The target is a pyridoxamine 5'-phosphate oxidase N-terminal domain-containing protein from Actinomycetes.

Target sequence: MPSWQPDWSAVPAPLADFWTEYHLCTLSTLDRDGAPHAVPVGATLDVEQQCAWVITRRGSQKVRNLLRDPRLSITQVDRGRWASIVGTGEVLEDDESVARACAMYAARYRPPTPNPERVAVRVAVARIRGSAQVLASE

Starting minibinder sequence: MEEDSELKAFSEEERKFLRELSEKFLKENVEKFKKGEIDDGIVLLEEVEFKGKKFKPFFTVMKKNFFVVFIDPSGDMYFARYPKEEYLR

This is the structural model for those sequences.
């Protein structure tokens, strides 16, 4: 199974393009008993800051899960094209992080609905798995 | 060696232009915020151009700060941060 180990100076163009295109993602986190929790999210790949972002609200189950166990995955699928980020998430509430995550979201999707409970999940990317086409692995 | 990749995203000329335009956008949108025409969140502003390069600007209202953000065609971002306490008097 093809995999990209992060080299942020050499992100494959098809991978960067796939994360720029409008695709909703599935965020997977771990519930208290270790069961998988999966919900749809918008997510963005931030090459400049060498991370990924998810915006959400502070009281959500995904946030409670990440505060307990930071392991996550984020997957997007378009027919035979797919990519899955594997990494860890940090929940951030500072203005600068939230503003950046929101701007990334707005550039990919649309301006997010106002939400005073908004937080940002910064994802440290351990690797990205995906279809060979997306990873440019020929 | 970590290069200044973030600084390399924008030339000195681009940073000067964006900084000056940021101040203009801030003034206009803080006045709208004071009038209740902008609440919280992020507002897409009209696209701007500098030497053939187009930028998407956003005005952002956060807890303690306003931001003006510019995104270039490559997805690189220029952030200008403005503490609310300095602009809401």
């Amino acid at each position: 199974m093809p995999s990209w180990q992060p080299d942020w100076s050499a992100v494959p163009a098809p991978l960067a393009d796939f994360w720029t295109e409008y695709h909703l993602c599935t965020l997977s986190t771990l519930d208290r008993d270790g069961a998988p929790h999966a919900v749809p999210v918008g997510a963005t790949l931030d090459v400049e800051q060498q991370c990924a972002w998810v915006i959400t609200r502070r009281g959500s189950q995904k946030v409670r899960n990440l505060l307990r166990d930071p392991r996550l995955s984020i997957t997007q699928v378009d027919r035979g094209r797919w990519a899955s980020i594997v990494g860890t998430g940090e929940v951030l509430e500072d203005d600068e992080s939230v503003a950046r995550a929101c701007a990334m979201y707005a550039a990919r999707y649309r301006p997010p609905t106002p939400n005073p409970e908004r937080v940002a999940v910064r994802v440290a990317v351990a690797r990205i798995r995906g279809s060979a086409q997306v990873l440019a692995s020929e | 060696m970590e290069e200044d990749s973030e600084l390399k995203a924008f030339s000195e000329e681009e940073r000067k232009f964006l900084r000056e335009l940021s101040e203009k956008f801030l003034k206009e949108n803080v006045e709208k915020f004071k009038k209740g025409e902008i609440d919280d969140g992020i507002v897409l502003l009209e696209e701007v151009e500098f030497k053939g390069k187009k930028f998407k600007p956003f005005f952002t209202v956060m807890k303690k700060n306003f931001f003006v953000v510019f995104i270039d065609p490559s997805g690189d971002m220029y952030f200008a941060r403005y503490p609310k306490e300095e602009y809401l008097r």

Every structure here is a computed model of target and binder, and every outcome is a prediction rather than a measurement.

Trial 1 makes two replacements in the starting binder, K64->G and F79->T. The backbone of loop residue K64 hydrogen-bonds to target D95, while F79, on strand 6, rests against target A99 and R100. Predicted affinity decreases sharply, so the start remains the running best. No reliable binding pose emerges. Lost nonpolar contact or a floppier loop could be responsible, but the two cannot be separated.

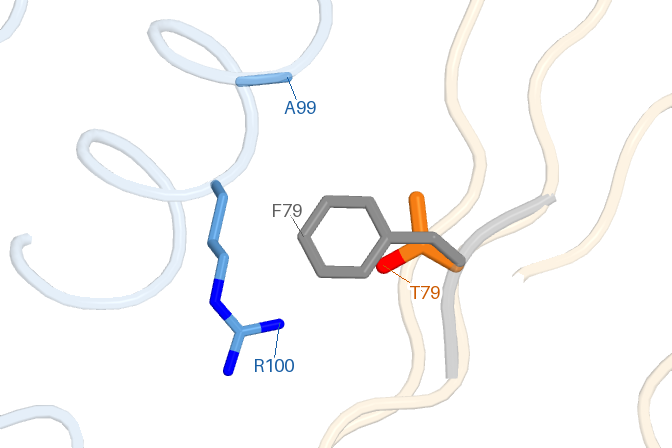
Binder F79->T, overlaid on the earlier design's pose, with the old side chain in gray, the new one in orange and target A99 and R100 in blue. These views use one predicted model apiece and draw its polar contacts as dashes; only those that persist from model to model count as bonds in the text.

Trial 2 tests D76->N on strand 6, where the binder's aspartate lies near the likewise negative target E48. The variant ranks higher and becomes the running best. N76 only grazes E48, and binder F58 gains contact with target A107. Asparagine keeps roughly the same shape without the charge, so relief of repulsion is the likely reason.

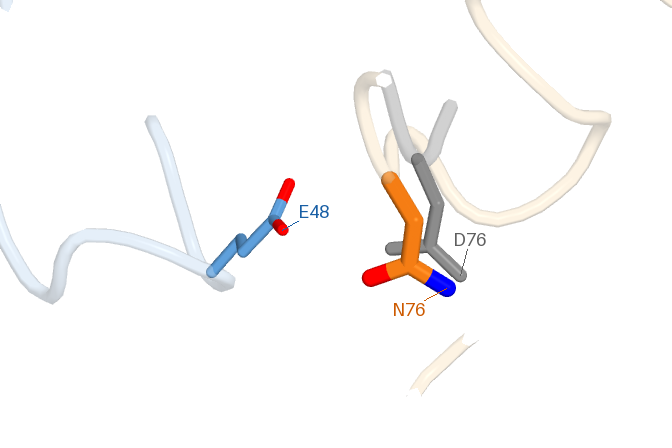
Binder D76->N beside target E48.

In trial 3, L7->V alters a binder loop residue that has no consistent contact with the target. The ranking hardly moves, and L7 stays. Valine makes no lasting contact either, which probably explains the indifference.

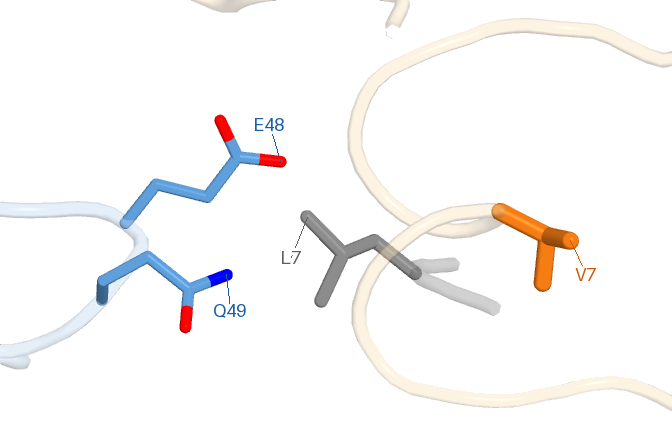
Binder L7->V with target E48 and Q49.

Trial 4 combines N76->W and F79->V on strand 6. N76 brushes target E48, and F79 covers target A99 and R100. The pair ranks far worse than the running best and is dropped. The binder can no longer be placed with confidence. Tryptophan may be too bulky, or valine too short to fill the space that phenylalanine leaves.

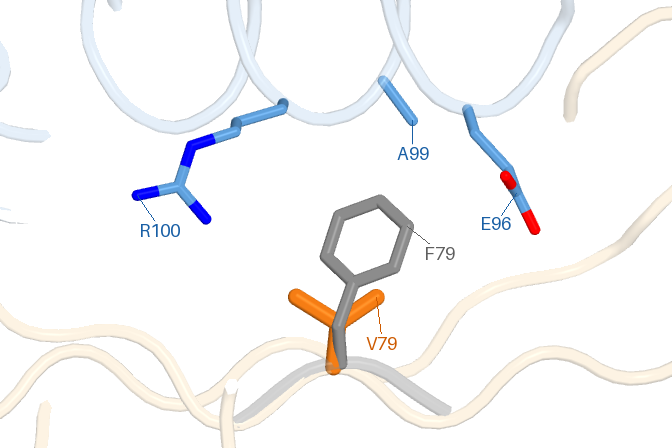
Binder F79->V with target E96, A99 and R100.

Trial 5 introduces M62->D in a binder loop, where methionine lies against the target's helical residues D95, V98 and A99. This is predicted to diminish binding greatly, and M62 is retained. The model finds no convincing pose. Aspartate probably costs twice, removing a nonpolar contact and bringing a negative charge close to D95.

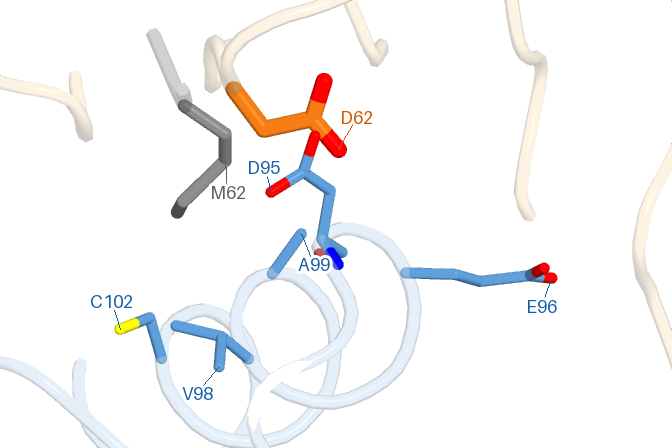
Binder M62->D among target D95, E96, V98, A99 and C102.

Trial 6 pairs N65->S with F79->G. On strand 5, binder N65 makes backbone and side-chain hydrogen bonds with target D95, while F79 meets target A99 and R100. The variant ranks far lower and is discarded. Its pose is too uncertain to interpret. Serine may fall short of D95, and glycine both removes a side chain and tends to destabilize strands.

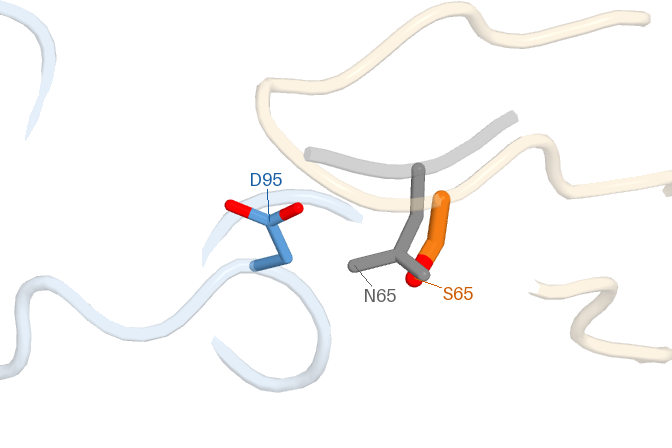
Binder N65->S next to target D95.

The replacements in trial 7 are F58->A and M77->K. Binder F58, on strand 4, touches target A106 and A107. M77, on strand 6, touches target R100, A103 and M104 and has a backbone hydrogen bond to target E48. Predicted affinity decreases steeply, and neither is kept. No dependable complex forms in the model, plausibly because alanine leaves a gap, lysine brings charge onto a largely nonpolar patch, or both.

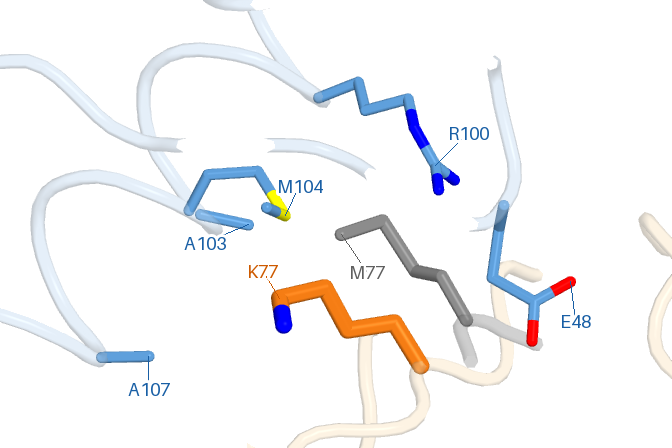
Binder M77->K with target E48, R100, A103, M104 and A107.

Trial 8 tries L7->P and N65->F, changing the binder's noncontacting loop leucine and the asparagine bonded to target D95. The design ranks worse, leaving the running best unchanged. P7 still makes no regular contact. F65 keeps the backbone hydrogen bond and leans on D95, but its ring cannot supply the side-chain bond. That loss is a likely cause, although proline could also strain its loop.

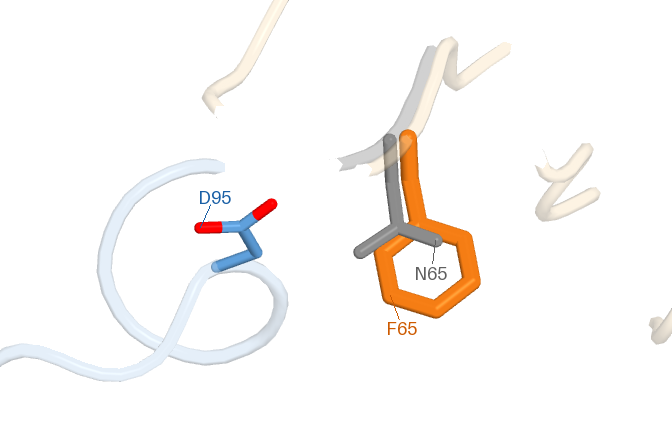
Binder N65->F beside target D95.

Trial 9 makes D40->Y at a binder loop position that only skims target P114. The replacement is predicted to boost binding and joins the running best. Y40 lies against target loop residues N115 and P116, suggesting that the larger ring reaches surface that aspartate cannot. Aromatic rings often pair well with proline.

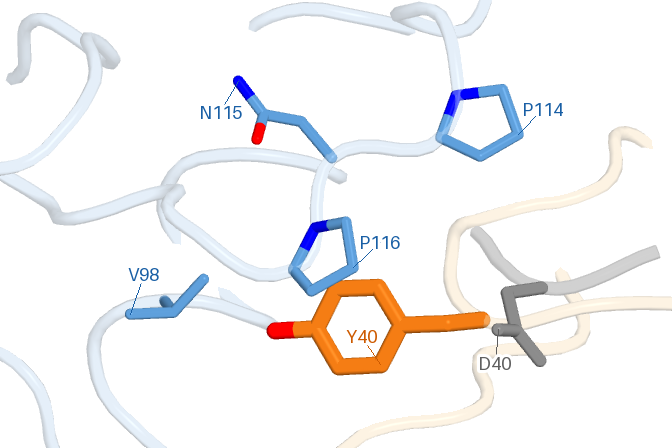
Binder D40->Y with target V98, P114, N115 and P116.

Trial 10 applies I42->W and F67->K. Binder I42, on strand 2, nestles against target C102, A103, P111 and P112, and F67, on strand 5, covers target D95, E96 and A99. The result ranks much lower and is set aside. With no trustworthy pose, the cause stays open: tryptophan may overcrowd its site, while lysine may replace a broad ring poorly despite the acids nearby.

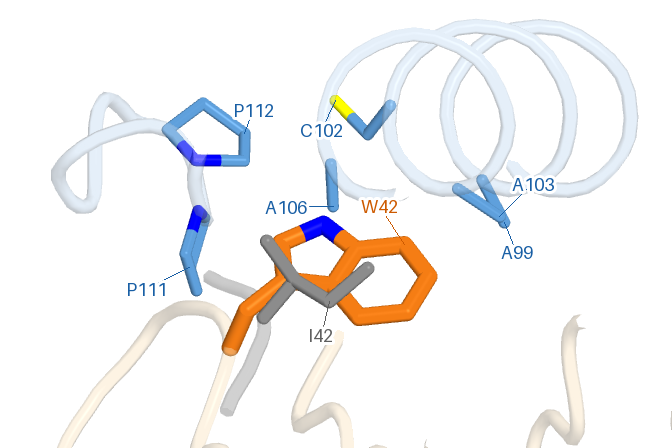
Binder I42->W among target A99, C102, A103, A106, P111 and P112.

Trial 11 brings F67->Y and M77->V. The binder's phenylalanine contacts target D95, E96 and A99, and its methionine contacts target R100, A103 and M104. Predicted affinity is about the same, so neither is adopted. Y67 keeps the ring's contacts and adds a hydrogen bond to the E96 backbone. V77 has a backbone hydrogen bond to target E48 and retains R100 but loses A103 and M104, while binder R81 stops resting on E96. Gains and losses may cancel.

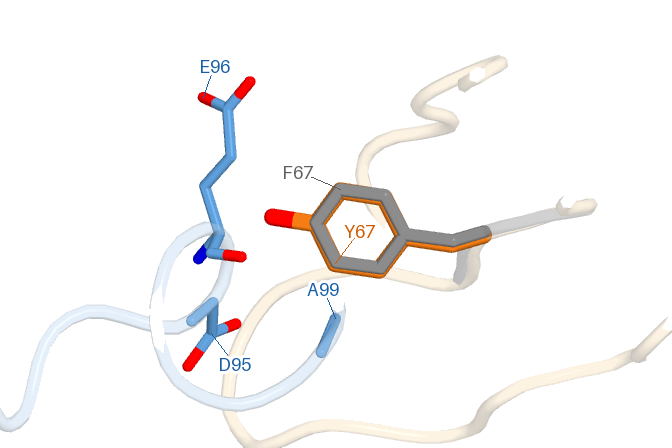
Binder F67->Y with target D95, E96 and A99.

Trial 12 couples F58->Y with M77->T. In the running best, F58 touches target A106, and M77 touches target R100, A103 and M104. This variant ranks lower and is not carried forward. Y58 still meets A106, T77 trades packing for hydrogen bonds to target E48 and R100, and binder I42 loses target C102. The polar bonds may not repay the lost nonpolar contact, though the tyrosine could contribute.

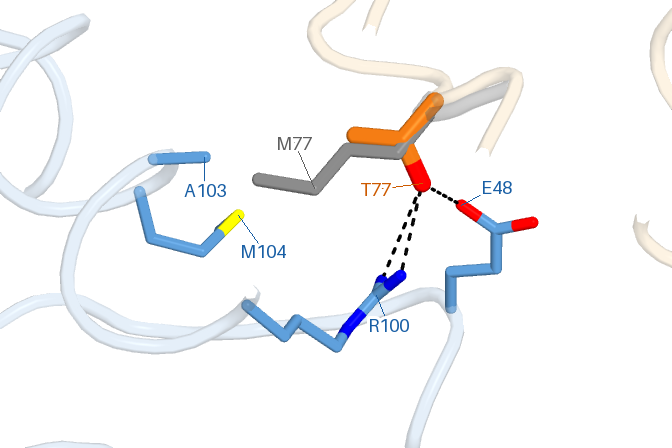
Binder M77->T with target E48, R100, A103 and M104.

Trial 13 makes D4->L and F79->M. Binder D4, on strand 1, has no stable target contact, whereas F79 sits on target A99 and R100. Predicted affinity increases greatly, and both enter the running best. L4 now lies against target E96, and M79 preserves the contacts with A99 and R100, although binder R81 loses its packing and salt bridge with E96. Leucine may add useful surface, and methionine, long but flexible, may fit more comfortably than the ring. Neither can be credited alone.

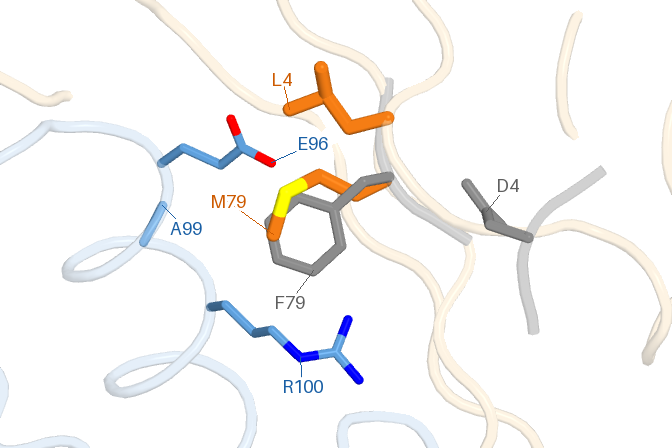
Binder F79->M and D4->L with target E96, A99 and R100.

Trial 14 tests M77->I alone. Binder M77 at this stage contacts target R100 and M104, with a backbone hydrogen bond to target E48. The ranking is essentially level, and methionine stays. I77 keeps only M104. Elsewhere, binder E6 gains a backbone hydrogen bond to E48, binder I42 loses target A103 and P111, and binder F58 loses target A107. The position seems to tolerate another nonpolar side chain, though the contacts do not explain why these losses cost so little.

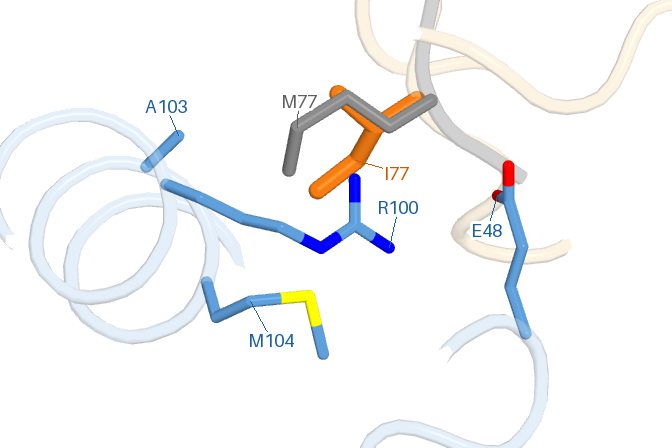
Binder M77->I near target E48, R100, A103 and M104.

Trial 15 combines E6->N and I42->V. Binder loop residue E6 lightly touches target E48, and I42 contacts target C102, A103, P111 and P112. The pair ranks better and becomes the running best. N6 settles against E48, while V42 retains C102 and P112. Removing a negative charge near E48 may help, as at binder position 76, but the smaller valine could also ease the fit.

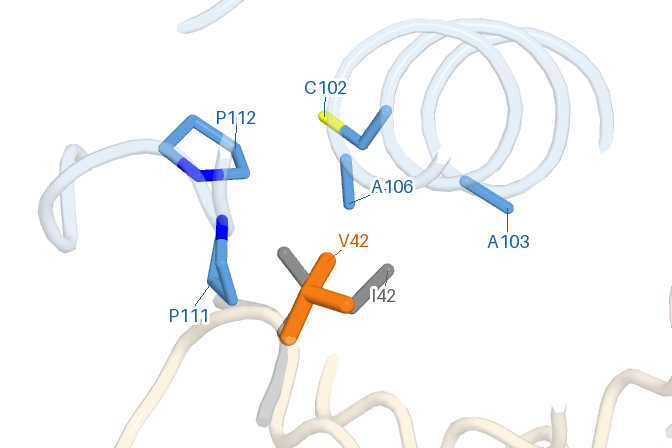
Binder I42->V with target C102, A103, A106, P111 and P112.

In trial 16, T60->I changes a binder residue on strand 4 that rests on target A99. Predicted affinity increases, and the replacement is kept. I60 touches the same alanine, and binder V42 picks up target P111. A fully nonpolar side chain probably suits alanine's methyl group better than one bearing a hydroxyl.

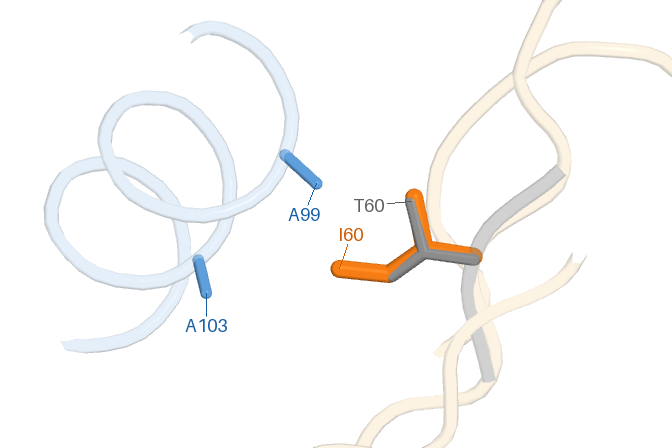
Binder T60->I beside target A99 and A103.

Trial 17 tries A9->L and F58->Y. Binder loop residue A9 just reaches target E48, and F58 covers target A106 and A107. The variant ranks about level with the running best, which stands. L9 presses against E48, but Y58 keeps only A106. Binder K56 also loses its hydrogen bond to the A107 backbone, and binder N76 its packing with E48, so the changes may offset each other.

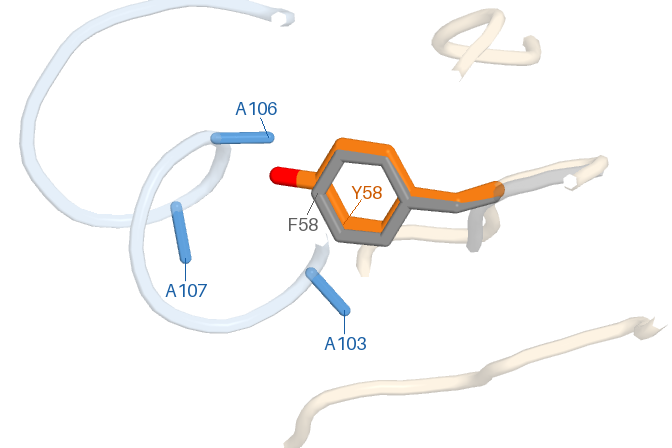
Binder F58->Y with target A103, A106 and A107.

The best design overall comes from trial 16. It carries D4->L, E6->N, D40->Y, I42->V, T60->I, D76->N and F79->M, ranks far higher than the start, and has a confidently predicted interface.

Final sequence: MEELSNLKAFSEEERKFLRELSEKFLKENVEKFKKGEIDYGVVLLEEVEFKGKKFKPFFIVMKKNFFVVFIDPSGNMYMARYPKEEYLR

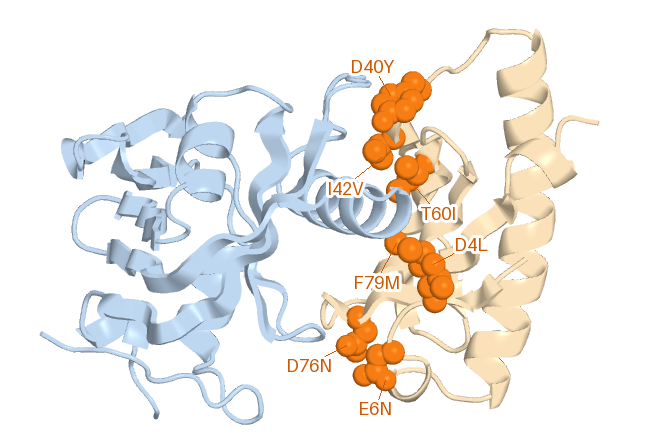
The whole final complex, with the target in pale blue, the binder in pale orange and side chains that differ from the start as orange spheres.

The predictions favor a binder that lays nonpolar side chains along the target's helical stretch from D95 to A107. Binder F58, I60, M62, F67, I71, M77 and M79 form this face, with L4 against target E96. Single replacements support a nonpolar residue most directly at binder positions 60 and 62. Position 77 accepts isoleucine as well as methionine, and paired replacements suggest that 58 and 67 can tolerate tyrosine and that 79 prefers a long nonpolar side chain.

Around this face, the favored binder holds target D95 through backbone hydrogen bonds from positions 63 to 65 and the side chain of N65. It meets the target's proline-rich loop with an aromatic ring at 40 and a compact nonpolar residue at 42, and offers neutral asparagines at 6 and 76 to target E48. The predictions argue against acidic side chains near target E48 or D95. Less certainly, since these changes come only in pairs, they also disfavor small residues at binder positions 58 and 79, tryptophan at 42 or 76, lysine at 67, lysine or threonine at 77, and losing the asparagine at 65.